# Editing a minibinder against a LytTR-type domain

A tyrosine on a strand of the target lies at the centre of this site, surrounded by side chains from the starting binder's N-terminal loop and first two helices. The target is an HTH LytTR-type domain-containing protein from Rikenellaceae, and the binder has 63 residues.

Target sequence: MGKYLVIETTASLLRIPLESLVYVKAEGNYSRIFTVLDVVKGSKGTLVTYKLGWIHNSLSDVIGDVESKTIVRAGKSHIINLDFVSEINISQQTLALSDCDRFNVVLSDGLSREVLKALKSALGNDNND

Starting binder: NDDGYMSEEELIEDFKSWLLALDNGEASDEKKEFIQEVVDLLEQQGPKNPEIIELVKKLKKKL

Predicted starting complex, target first:
């Protein structure tokens, strides 16, 4: 029943449950996908010959309204699962992604203060009381 | 634009650029590791384009 990011290459089919998708980072015209297992083990993410925008569009095709507000493009170089965001530090230009004591990853490269402010606003608006 | 799969033309242009950088000693260790990753990915895929096959072979020799 769960939803998946599905990436087909010539030799393989990659199926990633959306709840396990932590972030995607662009490396030039290539994308690197980081799952919970990757960040827990400290493994390199999976490199694919799909551009970041393609991955974002593919996610949009398979996710519902709630997940589309949860898994978002952050600037030119990231897709972030906001359910894992634990800290946005504008002054240090860092974004912490974590899940209790399972993992803690701090991202800094390619995340401008403008992008981080937009993420902060998105999370604040979703928690509006 | 970033909406699509990388075309064969885009791959060829990357590979030619990387060969030049490797030949000139201008690729960092991190860049070499990335190039190796892409080469390995393409070998797994079994490319059919002869130009891509040849460029992959050349890159392997330079890495």
């Amino acid at each position: 029943m769960g939803k998946y990011l599905v990436i087909e290459t010539t030799a393989s089919l990659l199926r990633i449950p959306l709840e396990s998708l932590v972030y995607v980072k662009a490396e030039g015209n290539y994308s690197r996908i980081f799952t919970v297992l990757d960040v827990v083990k400290g493994s390199k993410g999976t490199l694919v010959t799909y551009k970041l925008g393609w991955i974002h569009n593919s996610l949009s095709d398979v996710i519902g309204d709630v997940e589309s507000k949860t898994i978002v493009r952050a600037g030119k170089s990231h897709i972030i699962n906001l359910d894992f965001v634990s800290e946005i530090n504008i002054s240090q230009q860092t974004l912490a992604l974590s899940d209790c004591d399972r993992f803690n990853v701090v991202l800094s490269d390619g995340l401008s203060r403008e992008v981080l402010k937009a993420l902060k606003s998105a999370l604040g608006n979703d928690n509006n009381d | 634009n970033d909406d699509g799969y990388m075309s064969e033309e885009e791959l060829i242009e990357d590979f030619k650029s990387w060969l030049l950088a490797l030949d000139n000693g201008e690729a960092s260790d991190e860049k070499k590791e990335f190039i190796q990753e892409v080469v390995d990915l393409l070998e797994q895929q079994g490319p059919k384009n002869p130009e891509i096959i040849e460029l992959v072979k050349k890159l392997k020799k330079k890495l």

All structures and effects on binding here come from a predictive model, not from measurement. Each step edits the incumbent, the best design so far. Edited residues always belong to the binder.

## Step 1: Glu10Asp

Q: Glu10, in the binder's first helix, forms a salt bridge with target Lys51. What does shortening it do?

A: Predicted binding is about the same, and the starting design stays. Asp10 still reaches the lysine, so either acid seems able to supply the charge.

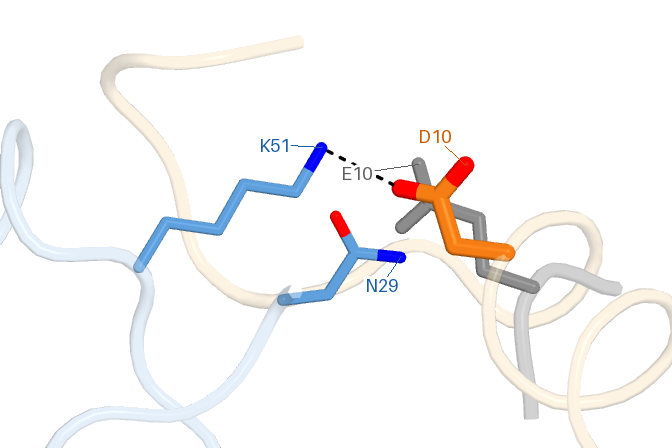
Glu10Asp beside target Asn29 and Lys51, with the old side chain gray, the new one orange and target residues blue. Each close-up shows one of several predicted models, with close polar atoms joined by dashes; a bond that most other predictions lack is treated as absent in the text.

## Step 2: Asp3Asn

Q: Asp3, in the binder's N-terminal loop, only grazes target Gly53, Trp54 and Asn57. Does removing its charge matter?

A: The modelled interface holds level, and the edit is dropped. Asn3 brushes the same residues, suggesting that the charge contributes little.

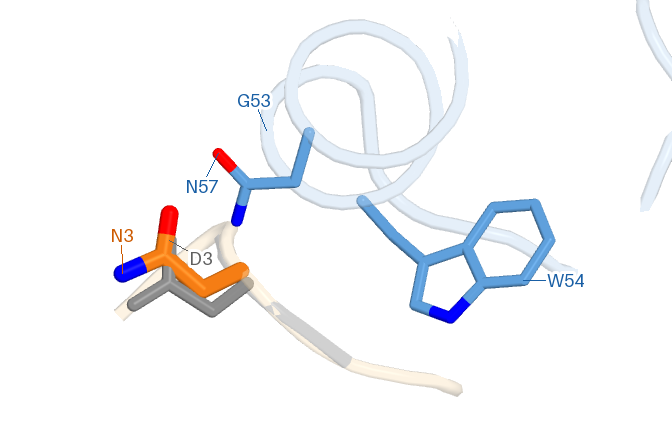
Asp3Asn near target Gly53, Trp54 and Asn57.

## Step 3: Asp3Lys

Q: What if the same lightly engaged Asp3 becomes a positive lysine?

A: The design is about as likely to bind, by the model, so the incumbent stands. Lys3 skims target Tyr50 and Trp54, probably too loosely for its charge to count.

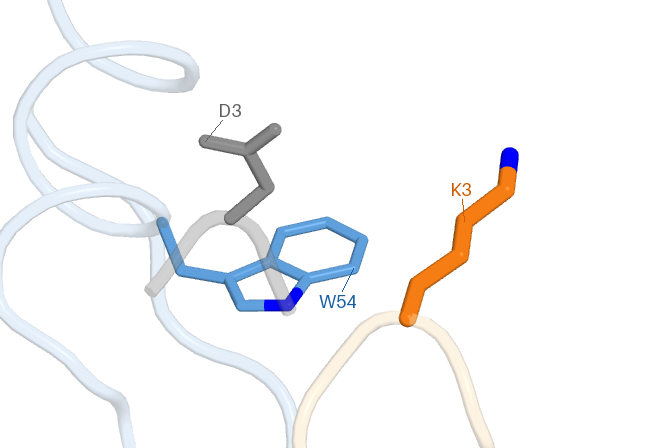
Asp3Lys near target Trp54, with the old binder laid onto the new pose.

## Step 4: Gly4Arg

Q: Binder Gly4 makes a backbone-to-backbone hydrogen bond with target Lys51. How does arginine fare in its place?

A: There is no clear change in predicted binding, and glycine stays. Arg4 rests against target Tyr50 and Trp54 without the backbone bond. Binder Asp2 loses its bond to target Gly53 and salt bridge to Arg73, and binder Tyr5 leaves target Tyr50. Gains and losses may cancel.

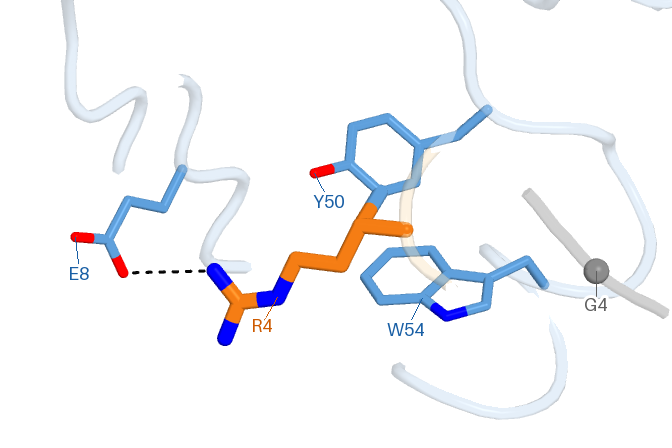
Gly4Arg with target Glu8, Tyr50 and Trp54, the old binder superimposed on the new pose.

## Step 5: Phe34Asn

Q: Phe34, in the binder's second helix, lies against target Tyr30 and Leu47. What happens with a small polar side chain here?

A: The result is a poorer predicted binder and is discarded. The model cannot place it with confidence, so its contacts are unknown. Asparagine presumably cannot replace the ring's broad nonpolar surface.

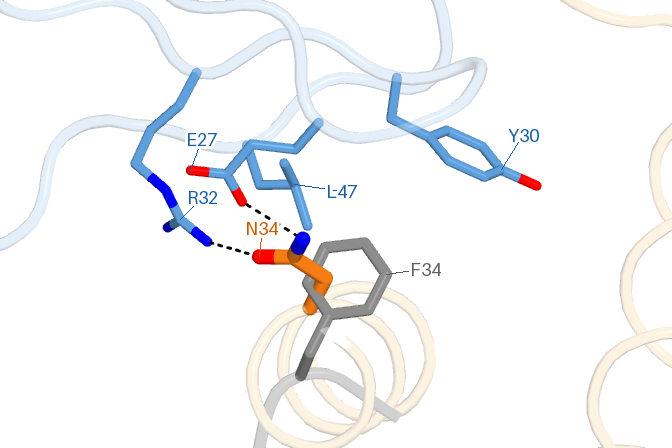
Phe34Asn among target Glu27, Tyr30, Arg32 and Leu47.

## Step 6: Gly4Thr

Q: How does threonine compare with Gly4, whose backbone bonds to target Lys51?

A: The two are roughly equal in the model, and the incumbent remains. Thr4 makes only glancing contact with target Lys51 and Trp54, and the backbone bond is missing at no evident cost.

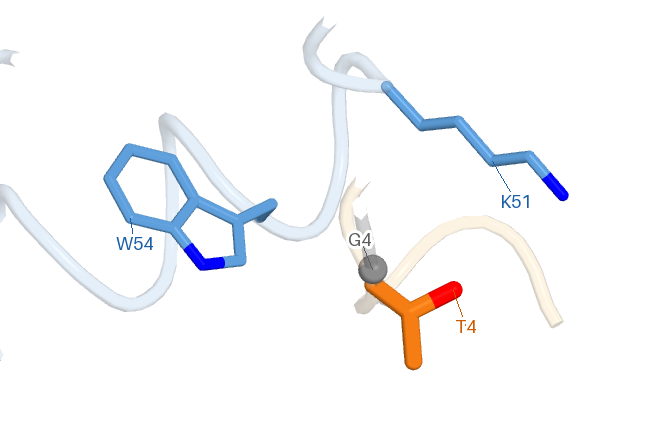
Gly4Thr beside target Lys51 and Trp54.

## Step 7: Met6Val

Q: Met6, in the binder's loop, sits against target Asn29 and Tyr30 and pairs its backbone with that of Thr49. What does valine do?

A: The modelled interface improves, giving a new incumbent. Val6 keeps those contacts and also presses against target Thr49, while binder Asp14 gains a hydrogen bond to target Asn29. Beta-branched residues favor extended backbones, so valine may steady the pairing.

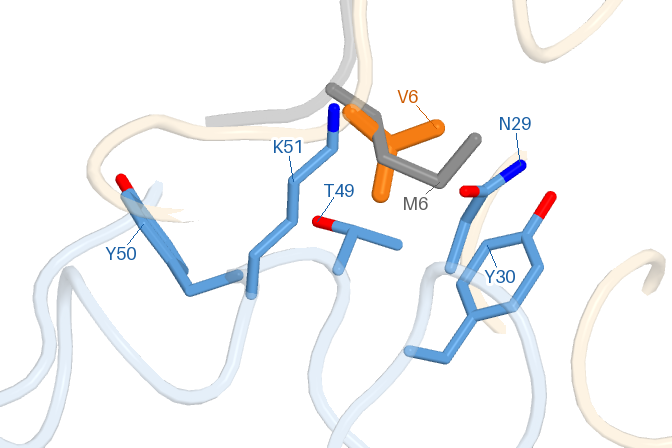
Met6Val with target Asn29, Tyr30, Thr49, Tyr50 and Lys51.

## Step 8: Val6His and Gln44Tyr

Q: Val6 nestles against target Asn29, Tyr30 and Thr49, while Gln44, in the binder's second helix, scarcely reaches target Ala11. What if both become aromatic?

A: The pair is predicted to impair binding severely, and neither is kept. No reliable pose emerges. Histidine may fit badly in valine's niche, but its effect cannot be separated from the tyrosine's.

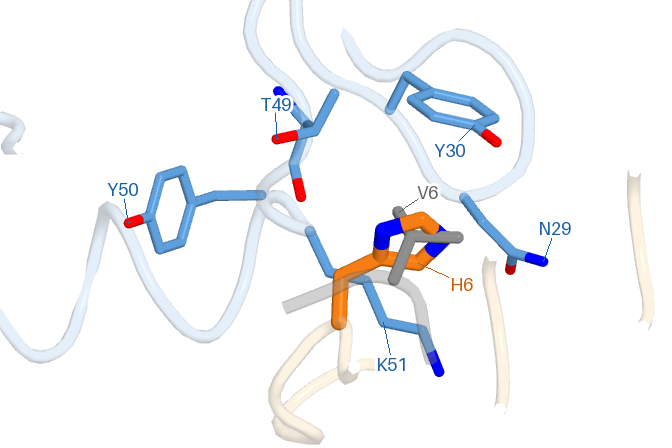
Val6His with target Asn29, Tyr30, Thr49, Tyr50 and Lys51.

## Step 9: Asp2Asn and Tyr5Trp

Q: Binder Asp2 leans on target Lys51, makes backbone bonds with Gly53 and Trp54, and forms a salt bridge with Arg73. Binder Tyr5 rests on target Tyr50. What follows from neutralizing one and enlarging the other?

A: This design is less likely to bind, by the model, and is set aside. Trp5 still meets target Tyr50, but Asn2 retains only a faint touch on Lys51. That points toward position 2, although this step does not isolate it.

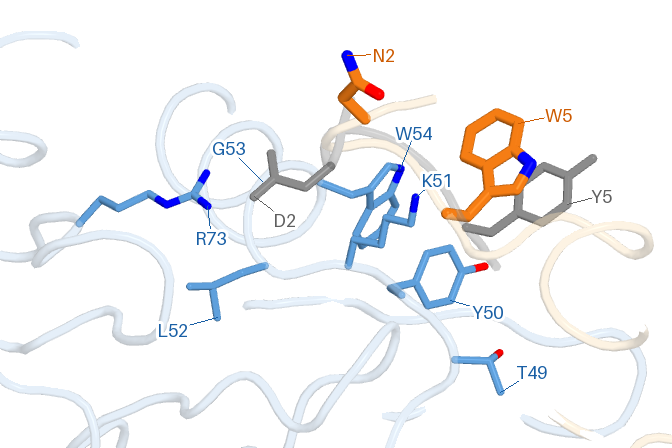
Asp2Asn and Tyr5Trp with target Thr49 through Trp54 and Arg73.

## Step 10: Glu10Asp

Q: Glu10 still pairs with target Lys51. What does aspartate do now that the binder carries Val6?

A: It yields a better predicted binder, which becomes the incumbent. Asp10 keeps the salt bridge and adds contact with target Asn29, and binder Glu37 settles against target Leu47. Since this edit was neutral in step 1, its benefit seems to depend on Val6.

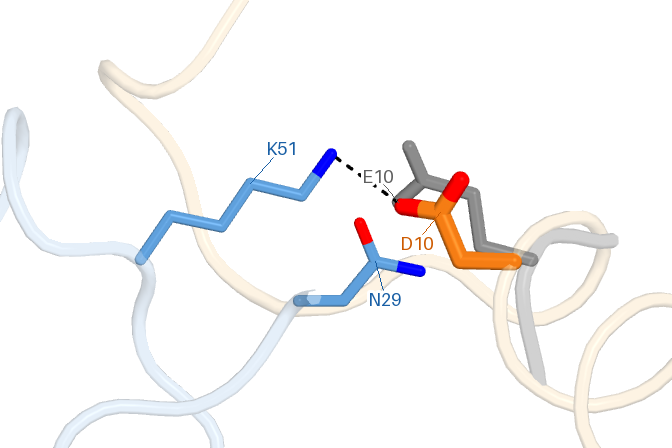
Glu10Asp beside target Asn29 and Lys51.

## Step 11: Asp2Glu

Q: Asp2 engages target Lys51, Gly53, Trp54 and Arg73. What is the effect of the same charge on a longer side chain?

A: The modelled interface deteriorates, so aspartate stays. Glu2 merely brushes target Lys51, without the backbone bonds or salt bridge. Charge alone appears insufficient, and reach probably matters too.

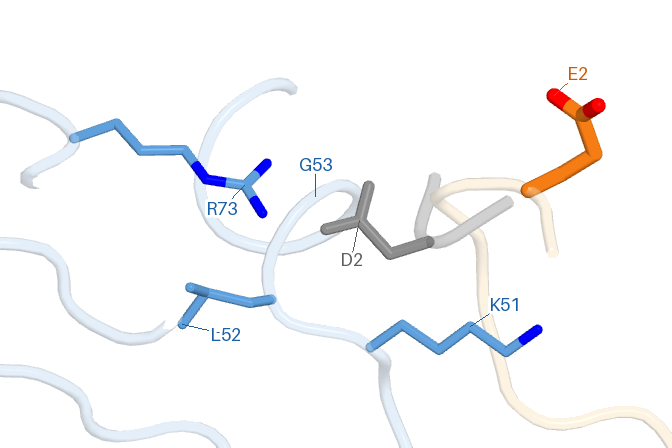
Asp2Glu near target Lys51, Leu52, Gly53 and Arg73.

## Step 12: Asp3Glu

Q: What does the same lengthening do at Asp3, on the fringe of target Gly53, Trp54 and Asn57?

A: Predicted binding hardly moves, and the incumbent is unchanged. Glu3 is just as loosely engaged, which may explain why. Elsewhere, binder Leu41 shifts from target Leu47 to Val48.

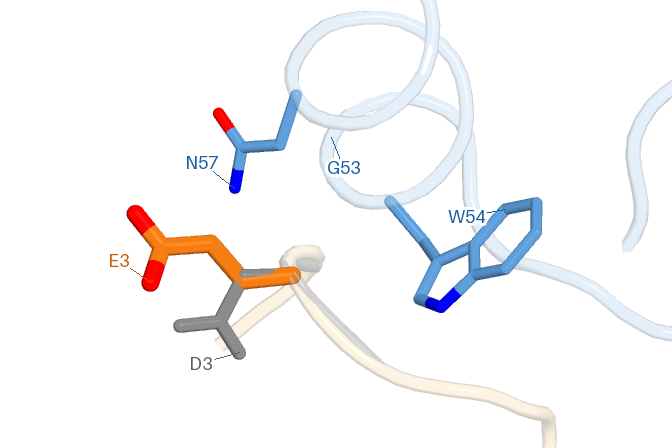
Asp3Glu near target Gly53, Trp54 and Asn57.

## Step 13: Gly4Tyr

Q: Gly4 bonds to target Lys51 through its backbone. How does adding an aromatic ring play out?

A: The model makes binding far less likely, and the edit is rejected. Tyr4 keeps the bond and lies on target Gly53, but binder Asp2 loses its packing on target Lys51 and its backbone bonds to Gly53 and Trp54. The ring seems to displace the aspartate.

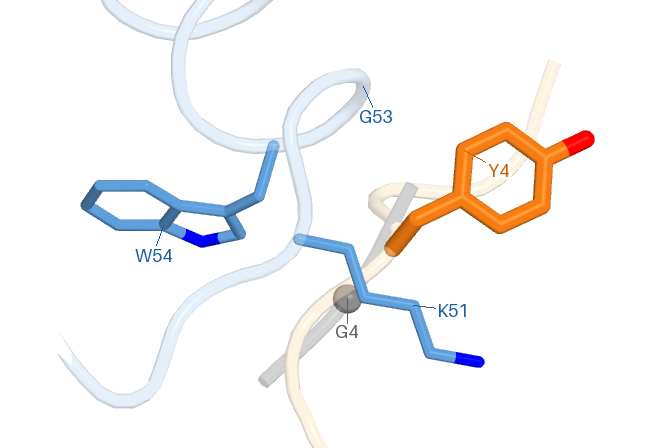
Gly4Tyr with target Lys51, Gly53 and Trp54.

## Step 14: Val6Ser

Q: Val6 now contacts target Asn29, Tyr30, Thr49 and Tyr50, with a backbone bond to Thr49. What happens with serine?

A: Serine is predicted to impair binding, and valine is retained. Ser6 hydrogen-bonds to the backbones of target Asn29 and Thr49, apparently a poor trade for nonpolar packing. Bonds from binder Asp2 to target Trp54 and binder Gln45 to target Thr10 also go, though binder Leu41 gains contact with target Val48.

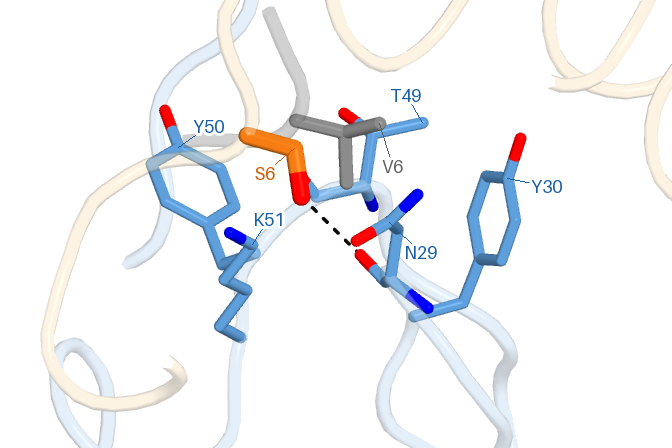
Val6Ser with target Asn29, Tyr30, Thr49, Tyr50 and Lys51.

## Step 15: Asp3Tyr

Q: Asp3 only skirts target Gly53, Trp54 and Asn57. What does a tyrosine make of this position?

A: It makes a poorer predicted binder and is not carried forward. Tyr3 settles on target Gly53, while binder Asp10 loses contact with target Asn29. As asparagine, lysine and glutamate were tolerated, the ring's bulk may be shifting the loop.

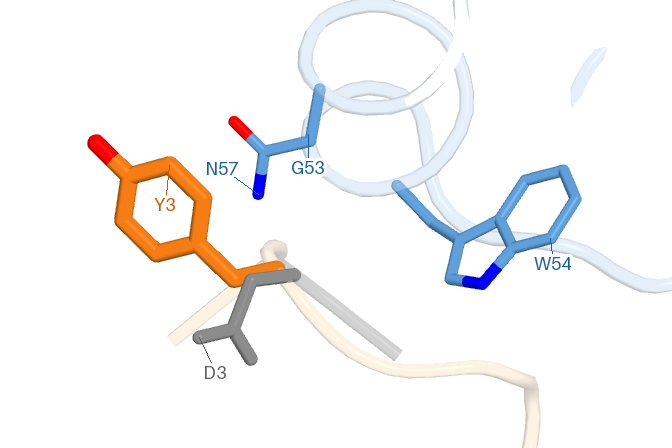
Asp3Tyr near target Gly53, Trp54 and Asn57.

## Step 16: Gly4Thr

Q: Gly4 still bonds to the backbone of target Lys51. How does threonine fare in a binder carrying Val6 and Asp10?

A: The edit is predicted to improve binding and joins the incumbent. Unlike in step 6, Thr4 preserves the backbone bond. No new contact explains the gain, though threonine may stiffen a loop that is now suitably placed.

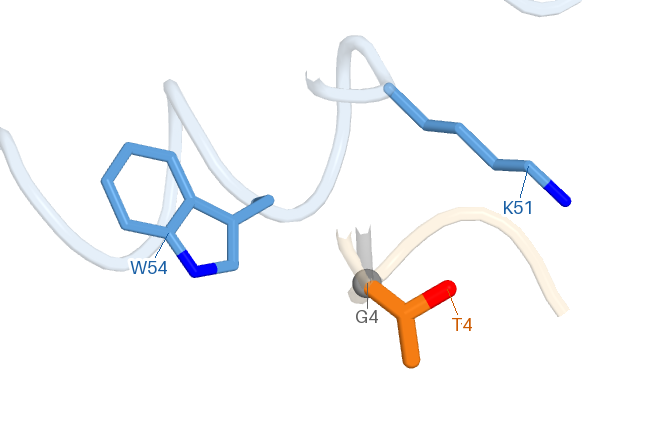
Gly4Thr beside target Lys51 and Trp54.

## Step 17: Asp2Asn

Q: Asp2 maintains its contacts with target Lys51, Gly53, Trp54 and Arg73. What does asparagine do as a lone edit?

A: The modelled interface deteriorates sharply, and the incumbent stands. Asn2 is left grazing target Lys51. The two side chains are similar in size, so the charge probably helps hold this end of the loop in place.

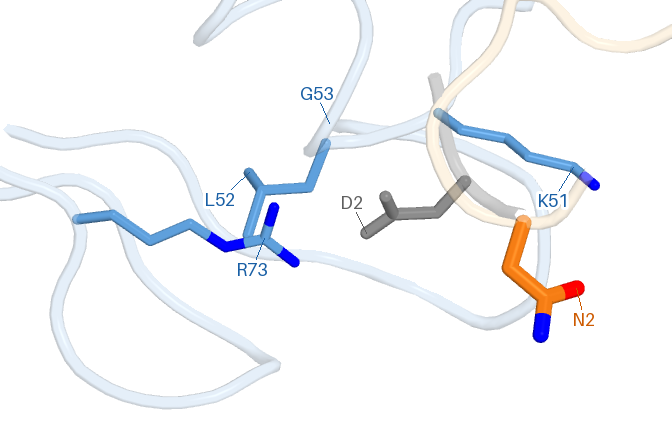
Asp2Asn near target Lys51, Leu52, Gly53 and Arg73.

## Step 18: Tyr5Glu and Leu11His

Q: Binder Tyr5 lies against target Tyr50, and Leu11, in the binder's first helix, against target Tyr30. What if both become more polar?

A: The design is more likely to bind, by the model, and both edits are kept. Glu5 still rests on target Tyr50. His11 both contacts and hydrogen-bonds to target Tyr30, which loses its bond to binder Asp14. The new bond may help, but neither edit can be credited alone.

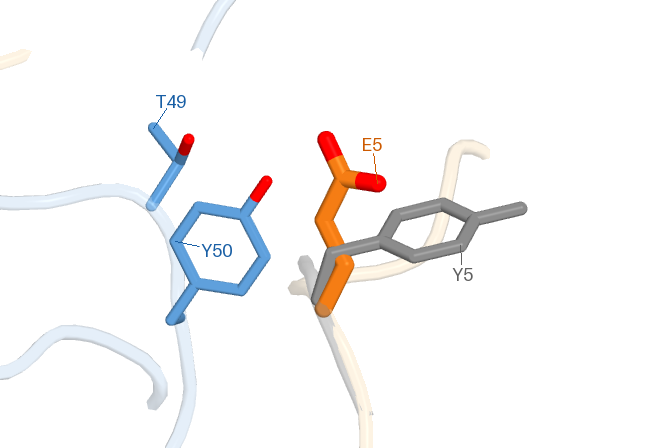
Tyr5Glu beside target Thr49 and Tyr50.

## Step 19: Val38Phe

Q: Val38, in the binder's second helix, touches target Tyr30. What does a larger nonpolar side chain do?

A: A far poorer predicted binder results, so valine stays. Phe38 reaches target Tyr30, Leu47 and Thr49, and binder Val6 gains contact with target Lys51. However, binder Phe34 comes off target Tyr30, and binder Leu41 off target Val48 and Thr49. The ring probably crowds out its neighbors.

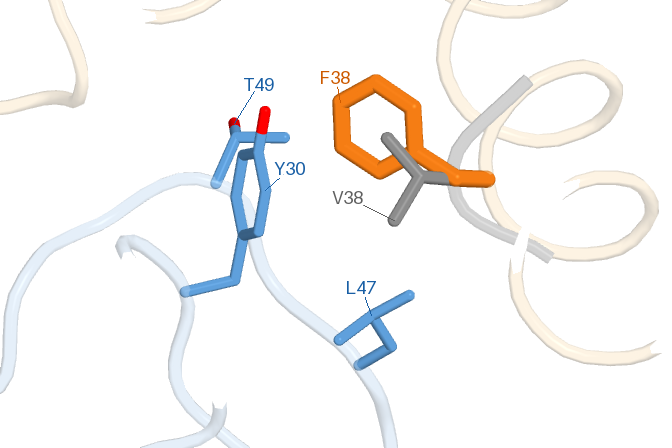
Val38Phe among target Tyr30, Leu47 and Thr49.

## The final design

The best design is the incumbent from step 18, carrying Gly4Thr, Tyr5Glu, Met6Val, Glu10Asp and Leu11His. It is a far better predicted binder than the start, with a confidently modelled interface.

Final binder: NDDTEVSEEDHIEDFKSWLLALDNGEASDEKKEFIQEVVDLLEQQGPKNPEIIELVKKLKKKL

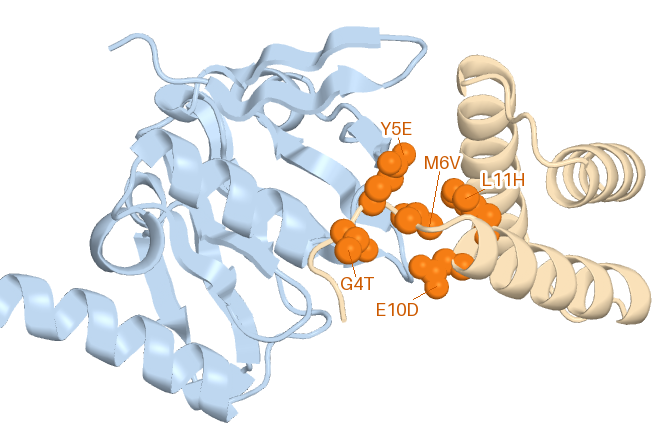
The whole final complex, with the target pale blue, the binder pale orange and side chains that differ from the start as orange spheres.

## What this target wants from a binder

In the binder's loop, the predictions favor aspartate at position 2, bonded to the backbone of target Gly53 and Trp54 and paired with Arg73. They favor compact, nonpolar valine at 6, against target Asn29, Tyr30, Thr49 and Tyr50. With that valine present, aspartate at 10 suits target Lys51 and Asn29, and with both present, threonine is preferred at 4. Position 3 accepts either charge.

Around target Tyr30, the favored design keeps aromatic Phe34 and small Val38, and adds hydrogen-bonding His11, tested only together with Glu5. Other modelled contacts were never edited: binder Asp14 with target Asn29, binder Trp18 with target Tyr30, binder Glu37 with target Arg32 and Lys44, and binder Leu41 and Gln45 with the target's Thr49 strand.

The predictions argue against asparagine or glutamate at binder position 2, tyrosine at 3 or 4, serine at 6, asparagine at 34 and phenylalanine at 38. They favor a close fit over large rings that gain contacts at their neighbors' expense.